Design review: a nanobody against a DUF3509 domain-containing protein

The target was a protein containing DUF3509, a domain of unknown function, and the sequence used may be only one domain of it.

Target sequence: MQHIIQVDNTLWALISRLQGKELQTPSRSARFRITTVDANRVVIETGSEDSQLALTRAAFQQTLDYLAGNNHFGQAQAVEISSNHTYEKAGPLCQAARYRAEGKPGRTNITYILPILEQCQAVGIRSTTPNSTWLLP

The binder was a 119-residue nanobody (VHH). Both chains are numbered sequentially as shown, not by an antibody scheme.

Starting binder: QVQLVESGGGLVQAGGSLRLSCAASGSIFTLLFAGWYRQAPGKQRELVATIMSSGGIYYADSVKGRFTISRDNAKNTVYLQMNSLKPEDTAVYYCRHAYFRRKGLQDYWGQGTQVTVSS

Folding the sequences together gives this model.
Amino acid sequence: MQHIIQVDNTLWALISRLQGKELQTPSRSARFRITTVDANRVVIETGSEDSQLALTRAAFQQTLDYLAGNNHFGQAQAVEISSNHTYEKAGPLCQAARYRAEGKPGRTNITYILPILEQCQAVGIRSTTPNSTWLLP
Amino acid sequence: QVQLVESGGGLVQAGGSLRLSCAASGSIFTLLFAGWYRQAPGKQRELVATIMSSGGIYYADSVKGRFTISRDNAKNTVYLQMNSLKPEDTAVYYCRHAYFRRKGLQDYWGQGTQVTVSS
Repeated sequence: MQHIIQVDNTLWALISRLQGKELQTPSRSARFRITTVDANRVVIETGSEDSQLALTRAAFQQTLDYLAGNNHFGQAQAVEISSNHTYEKAGPLCQAARYRAEGKPGRTNITYILPILEQCQAVGIRSTTPNSTWLLP
Repeated sequence: QVQLVESGGGLVQAGGSLRLSCAASGSIFTLLFAGWYRQAPGKQRELVATIMSSGGIYYADSVKGRFTISRDNAKNTVYLQMNSLKPEDTAVYYCRHAYFRRKGLQDYWGQGTQVTVSS
């Protein structure tokens, strides 16, 4: 079985099937809903319906690039998610997923990207502390 | 370790063109982003252009429409096409490759290539 490491049209179609679904964050302590999916992004709703975040197709690819490029294949090679609102305190996976070309990072997105990739069978997630992730076979 | 080799600098008349190249060799990882920076004498190093592995591109306002950044992943090379050059573009140009590694962001810089634009 080949690892899913490219956000191609096949993976994006799987992500699009999740529109309308409710998922849990990696710790399973919170929920979010996928409201819309278009060719370039997933829009989610967190907490109240007026709390929305867009997850770009680029951010999904940057997540997979980090995992593959640092050899996080399989649970034995898991990486801590280490998400943090404050960019400089976040782990490198969180930093990579929200980095932008102008050098100004986006909002923390990794906690929503990973459960979506989990549903598509691209990654595994360890929900106990410390929360961690790896690429599935 | 990653080594960056810059080329393409030199002396050119105002209005002319140059193409800079930055080839990476060594222990190559998936590049997160690459960029070009420049430093004129007595000034701070400034960002010129960046390109993300995911496709995002940024240009400083001073070079928009005149400079084009591109990459060739098969050759691990990043280019800067510089058109309509002005004396104000005179600087040492540095390439930067960056990777998010297990220990965090890891930067590699080239040694710089001189670009001189004469009037």

The site on the target combined helical residues, including A58, Q61, Q62, D65, Y66, N70, P92, Q95 and A96, with a loop running from Y99 through R100, A101 and E102 to G103. All structures and outcomes here came from computational prediction, not from an assay. Each candidate was built on the best design so far, the incumbent, and compared with it. Every change refers to a binder residue.

Candidate 1. S54→T + A98→V + R101→T. In CDR2, S54 had packed against target A58 and Q62 and hydrogen-bonded to Q62. In CDR3, A98 had no steady contact, and R101 only grazed target Y66, N70 and P92. The predicted verdict on binding: improved, and this became the incumbent. T54 kept the hydrogen bond and lay against target A58 and Q61, while V98 brushed target Y99 and T101 brushed target N70. Binder L32 gained contact with target Q62, binder F33 with target A101, and binder R96 formed a hydrogen bond to target Y99. Binder S53 lost its bond to target D65, and binder F100 let go of target N70 and Q95. The binder may have settled more closely onto the target loop, but no single change could be credited.

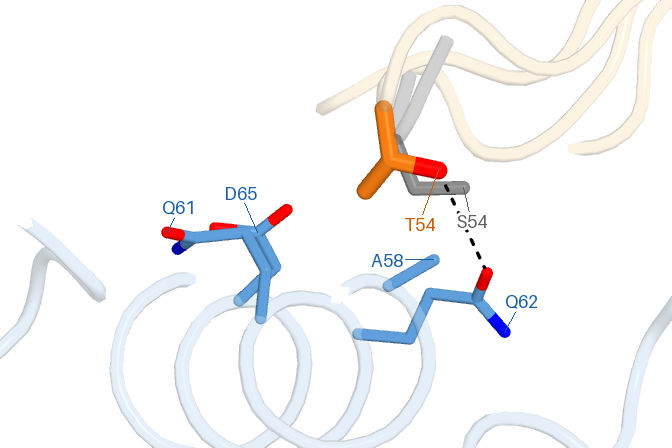
S54→T beside target A58, Q61, Q62 and D65, with the old side chain gray, the new one orange and target residues blue. The close-ups each come from a single predicted structure, whose polar contacts are dashed; a bond that most other predictions lack is treated as absent in the text.

Candidate 2. T50→D. This CDR2 threonine had donated a hydrogen bond to the backbone of target A101. The predicted effect on binding was strongly detrimental, and the incumbent stayed. The variant could not be placed on the target with confidence. A charged aspartate cannot donate that bond, and it may also have been unwelcome near the acidic target E102.

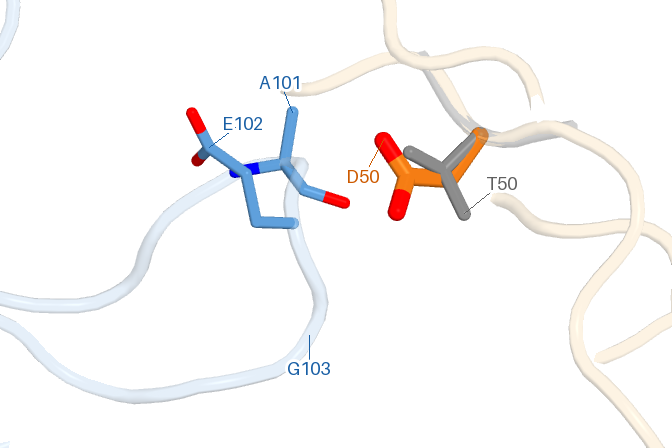
T50→D in an overlay, with target A101, E102 and G103.

Candidate 3. S53→P + T54→I + F100→V. S53 had just reached target D65, and T54 had touched target A58 and Q61 and bonded to Q62. In CDR3, F100 had rested on target D65, Y66 and A96. Together the changes pushed predicted binding far downward and were discarded. P53 made no steady contact, I54 met target Q61 and Q62 without a hydrogen bond, and V100 reached only target Y66. Binder L105 also left target Y99. Valine was plausibly too short to span the helices, although proline could equally have disturbed CDR2.

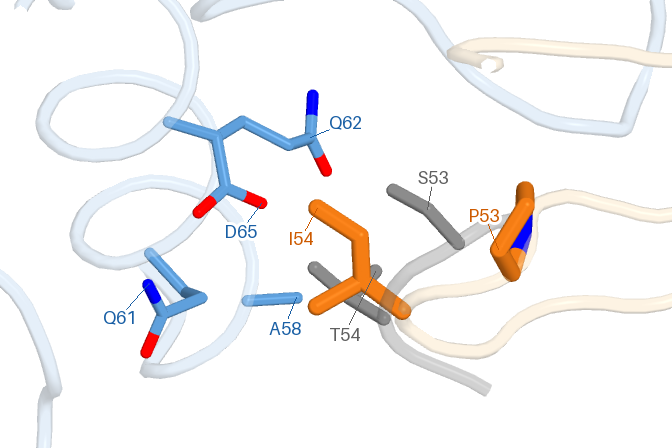
T54→I and S53→P with target A58, Q61, Q62 and D65.

Candidate 4. F33→Y. The CDR1 phenylalanine had packed against target Y99 and A101. The predicted change in binding was a decrease, so F33 stayed. Tyrosine touched the same residues, while binder T54 lost its hydrogen bond to target Q62. The added hydroxyl may have been hard to accommodate against the loop, but the contacts did not clearly explain the result.

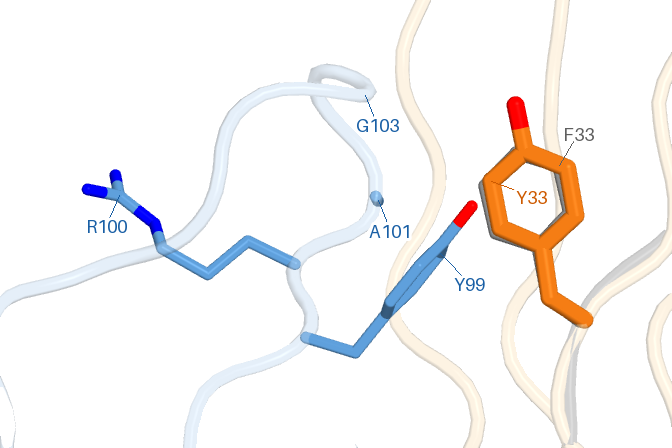
F33→Y with target Y99, R100, A101 and G103.

Candidate 5. Y58→H. This tyrosine in CDR2 had lain against target A101 and E102. The variant's predicted grip was about as tight as before, and the incumbent kept its place. Histidine covered the same residues, suggesting that a flat ring was sufficient here and the tyrosine hydroxyl dispensable.

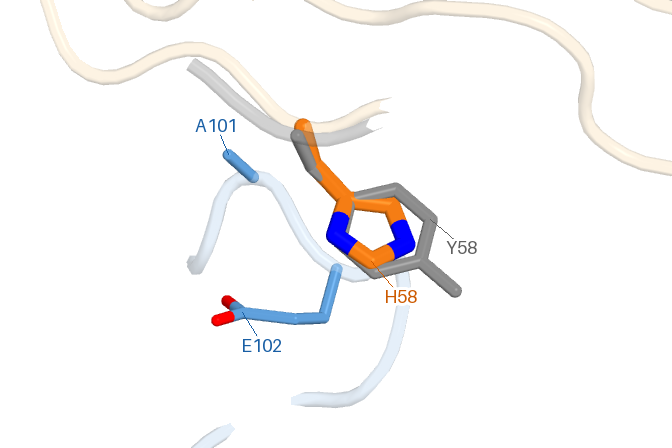
Y58→H with target A101 and E102.

Candidate 6. L32→Q + T50→I + F100→D. In CDR1, L32 had touched target Q62 and Y99. T50 had bonded to the backbone of target A101, and F100 had covered target D65, Y66 and A96. This variant was one to drop, predicted to bind far worse. No reliable pose emerged. Each change was a plausible cause: glutamine made a hydrophobic contact polar, isoleucine removed a hydroxyl, and aspartate would have put a negative charge beside target D65.

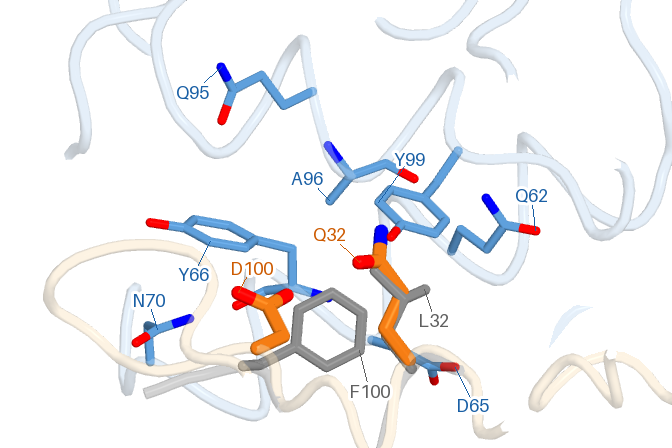
L32→Q and F100→D in an overlay, with target Q62, D65, Y66, N70, Q95, A96 and Y99.

Candidate 7. M52→W + Y58→V + T101→Q. In CDR2, M52 had lain along target Y99, R100 and A101, and Y58 against target A101 and E102. T101 had only skimmed target N70. The verdict on modelled binding: much worsened, leaving the incumbent in place. The binding pose was uncertain. Tryptophan may have crowded the target loop while valine left part of it uncovered, but the effects could not be separated.

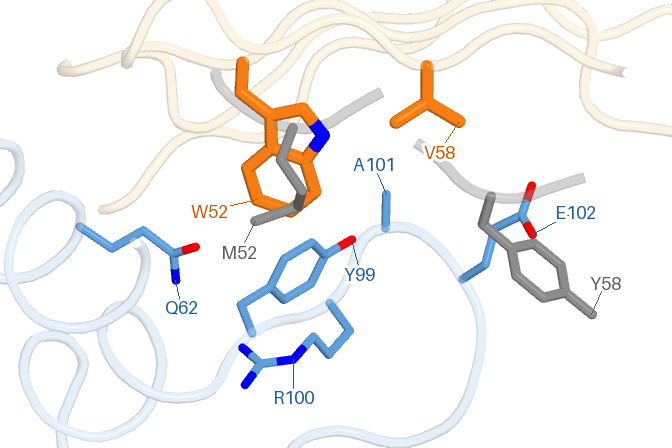
M52→W and Y58→V with target Q62, Y99, R100, A101 and E102.

Candidate 8. M52→F. The methionine had followed the target loop from Y99 to A101. The effect on computed binding was severely detrimental, and M52 was retained. Again there was no trustworthy pose. Both residues are hydrophobic, so shape was the likelier problem: methionine can bend along a surface where a rigid ring may not fit. The same problem could have accounted for candidate 7.

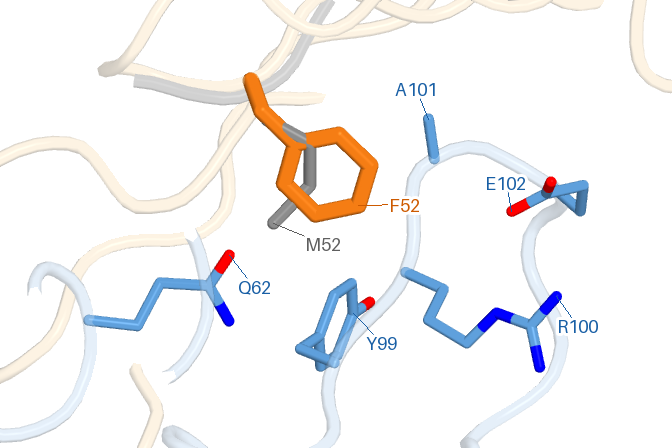
M52→F in an overlay, with target Q62, Y99, R100, A101 and E102.

Candidate 9. V98→S. This CDR3 valine had made only glancing contact with target Y99. The change sent predicted binding sharply downward and was not kept. Serine had no steady contact, and the pose shifted. Binder S53 regained target D65 and binder F100 regained target N70 and Q95, as in the starting design. However, binder T50 lost its bond to target A101, and binder M52 came away from target Y99 and R100. Valine probably supported the shape of the binding surface better than the smaller serine or the original alanine, and the recovered helix contacts apparently could not replace those on the loop.

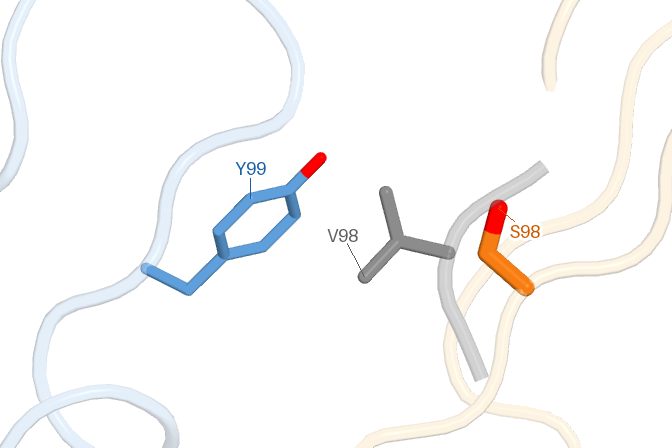
V98→S with target Y99.

Candidate 10. G104→P. The CDR3 glycine had barely reached target P92. The computed change in binding was an increase, and the variant became the incumbent. Proline itself only brushed target P92 and Q95. Binder L32 added contact with target A96, binder F100 with target Q62, and binder F33 traded target A101 for G103. The hydrogen bonds from binder T54 to target Q62 and from the binder R102 backbone to target N70 disappeared. Proline restricts the backbone, so it may have held CDR3 in a shape that packed better.

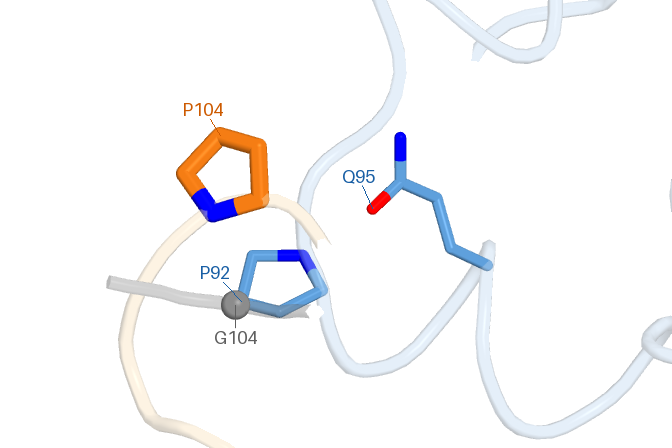
G104→P in an overlay, with target P92 and Q95.

Candidate 11. T54→V + Y58→P + R96→N. T54 had touched target A58 and Q61, and Y58 target A101 and E102. At the base of CDR3, R96 had hydrogen-bonded to target Y99. The variant's modelled grip was far looser than before, and it was set aside. It had no dependable pose. Proline could have distorted the strand at position 58, and asparagine was probably too short to replace arginine's bond, though neither was tested alone.

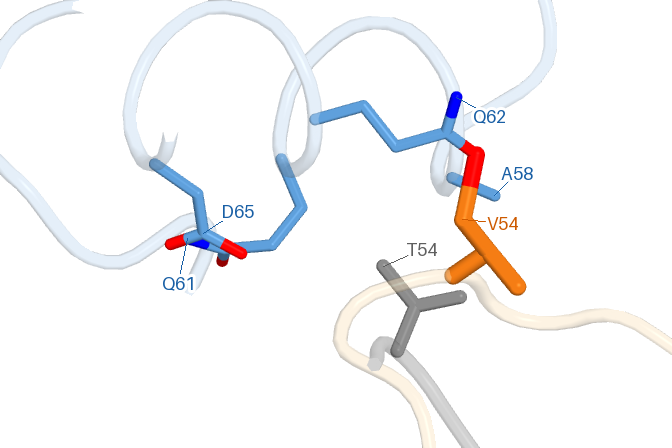
T54→V with target A58, Q61, Q62 and D65.

Candidate 12. M52→F + T54→S + V98→A. M52 had packed along target Y99, R100 and A101, T54 had met target A58 and Q61, and V98 had grazed target Y99. Predicted to bind much worse, this variant was dropped. No pose could be assigned confidently. M52→F had done as much by itself, so the result said little about the two reversions to starting residues.

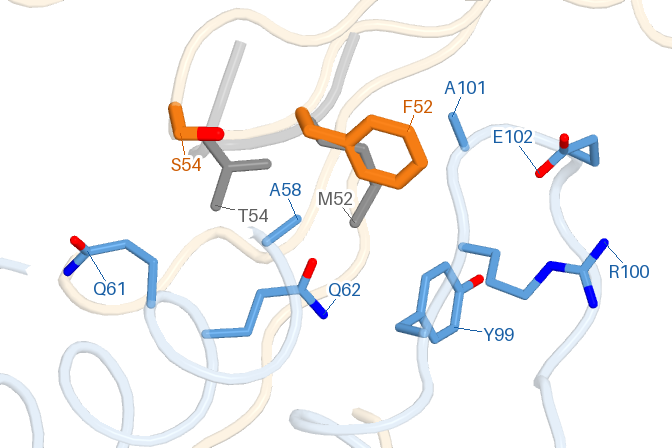
T54→S and M52→F in an overlay, with target A58, Q61, Q62, Y99, R100, A101 and E102.

Candidate 13. T50→L. The threonine had still been bonded to the backbone of target A101. The predicted binding verdict: greatly worsened, so T50 remained. The model found no convincing placement. Aspartate, isoleucine and leucine all lack threonine's hydroxyl, which made the missing hydrogen bond the simplest shared explanation, with extra bulk a possible contributor.

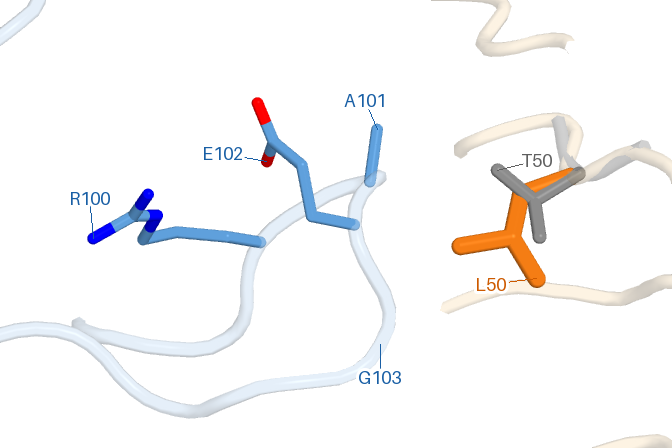
T50→L in an overlay, with target R100, A101, E102 and G103.

Candidate 14. F100→M. The phenylalanine had packed against target Q62, D65, Y66 and A96. The expected effect on binding was favorable, and this became the incumbent. Methionine kept all those contacts and added a hydrogen bond from its backbone to target N70, while binder F33 recovered target A101. A long, flexible, nonpolar side chain probably fitted between the helices more easily than a ring, while supplying the reach that valine and aspartate lacked.

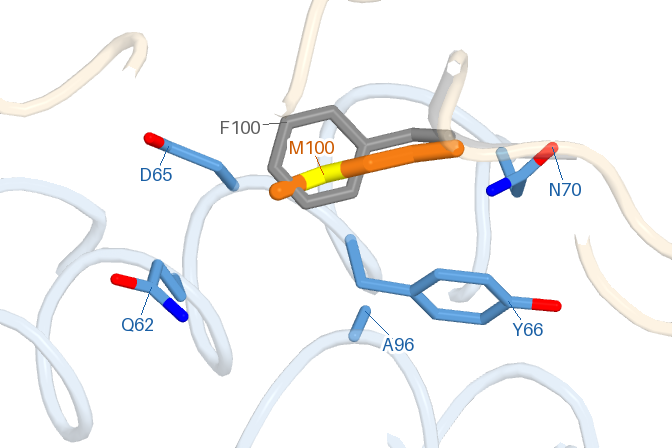
F100→M with target Q62, D65, Y66, N70 and A96.

Candidate 15. L32→F. The leucine had sat against target Q62, A96 and Y99. The change drove predicted binding steeply downward, and the incumbent stood. Phenylalanine touched the same residues, but binder M100 lost target Q62 and A96 along with its backbone bond to target N70. Positions 32 and 100 shared this patch, so the larger ring probably displaced the methionine.

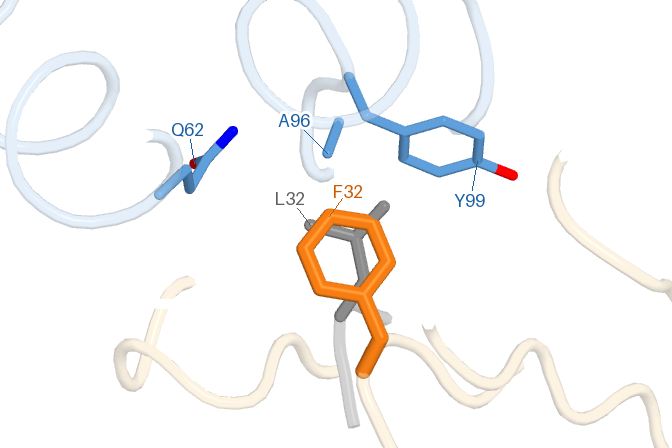
L32→F with target Q62, A96 and Y99.

The best design overall was candidate 14, carrying S54→T + A98→V + F100→M + R101→T + G104→P. It had a confidently modelled interface and was predicted to bind far better than the starting design.

Final binder: QVQLVESGGGLVQAGGSLRLSCAASGSIFTLLFAGWYRQAPGKQRELVATIMSTGGIYYADSVKGRFTISRDNAKNTVYLQMNSLKPEDTAVYYCRHVYMTRKPLQDYWGQGTQVTVSS

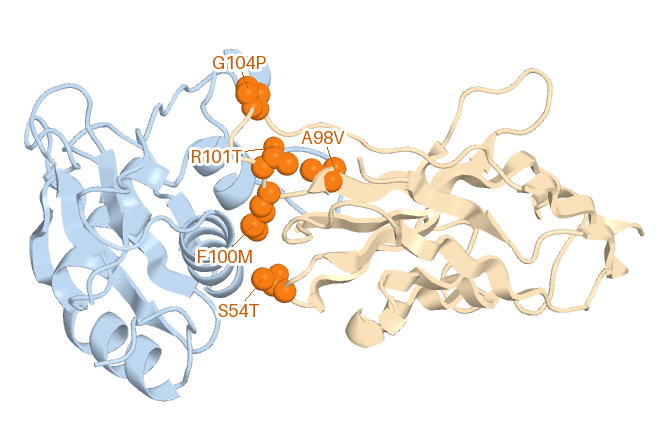
The whole final complex, with the target pale blue, the binder pale orange and side chains that differ from the start as orange spheres.

On the target loop from Y99 to G103, the predictions favored a close fit from the binder: a small hydroxyl-bearing threonine at 50 for the target A101 backbone, a flexible methionine at 52, phenylalanine at 33, and tyrosine or histidine at 58. Binder R96 supplied a hydrogen bond to target Y99, although its importance was never isolated.

On the target helices, they favored binder L32 and M100, nonpolar side chains able to share the patch around target Q62 and A96. In the final model, binder T101 bonded to target Y66, binder M100 and R102 bonded to target N70, and binder L105 covered target P92, Q95 and A96. Binder V98 and P104 were favored despite little direct contact, probably because they shaped CDR3.

The predictions argued against losing the hydroxyl at binder position 50, placing aromatic rings at 32 or 52, adding a hydroxyl at 33, or putting serine at 98. Short or acidic residues at 100 were also suspect, though they were tried only in combinations.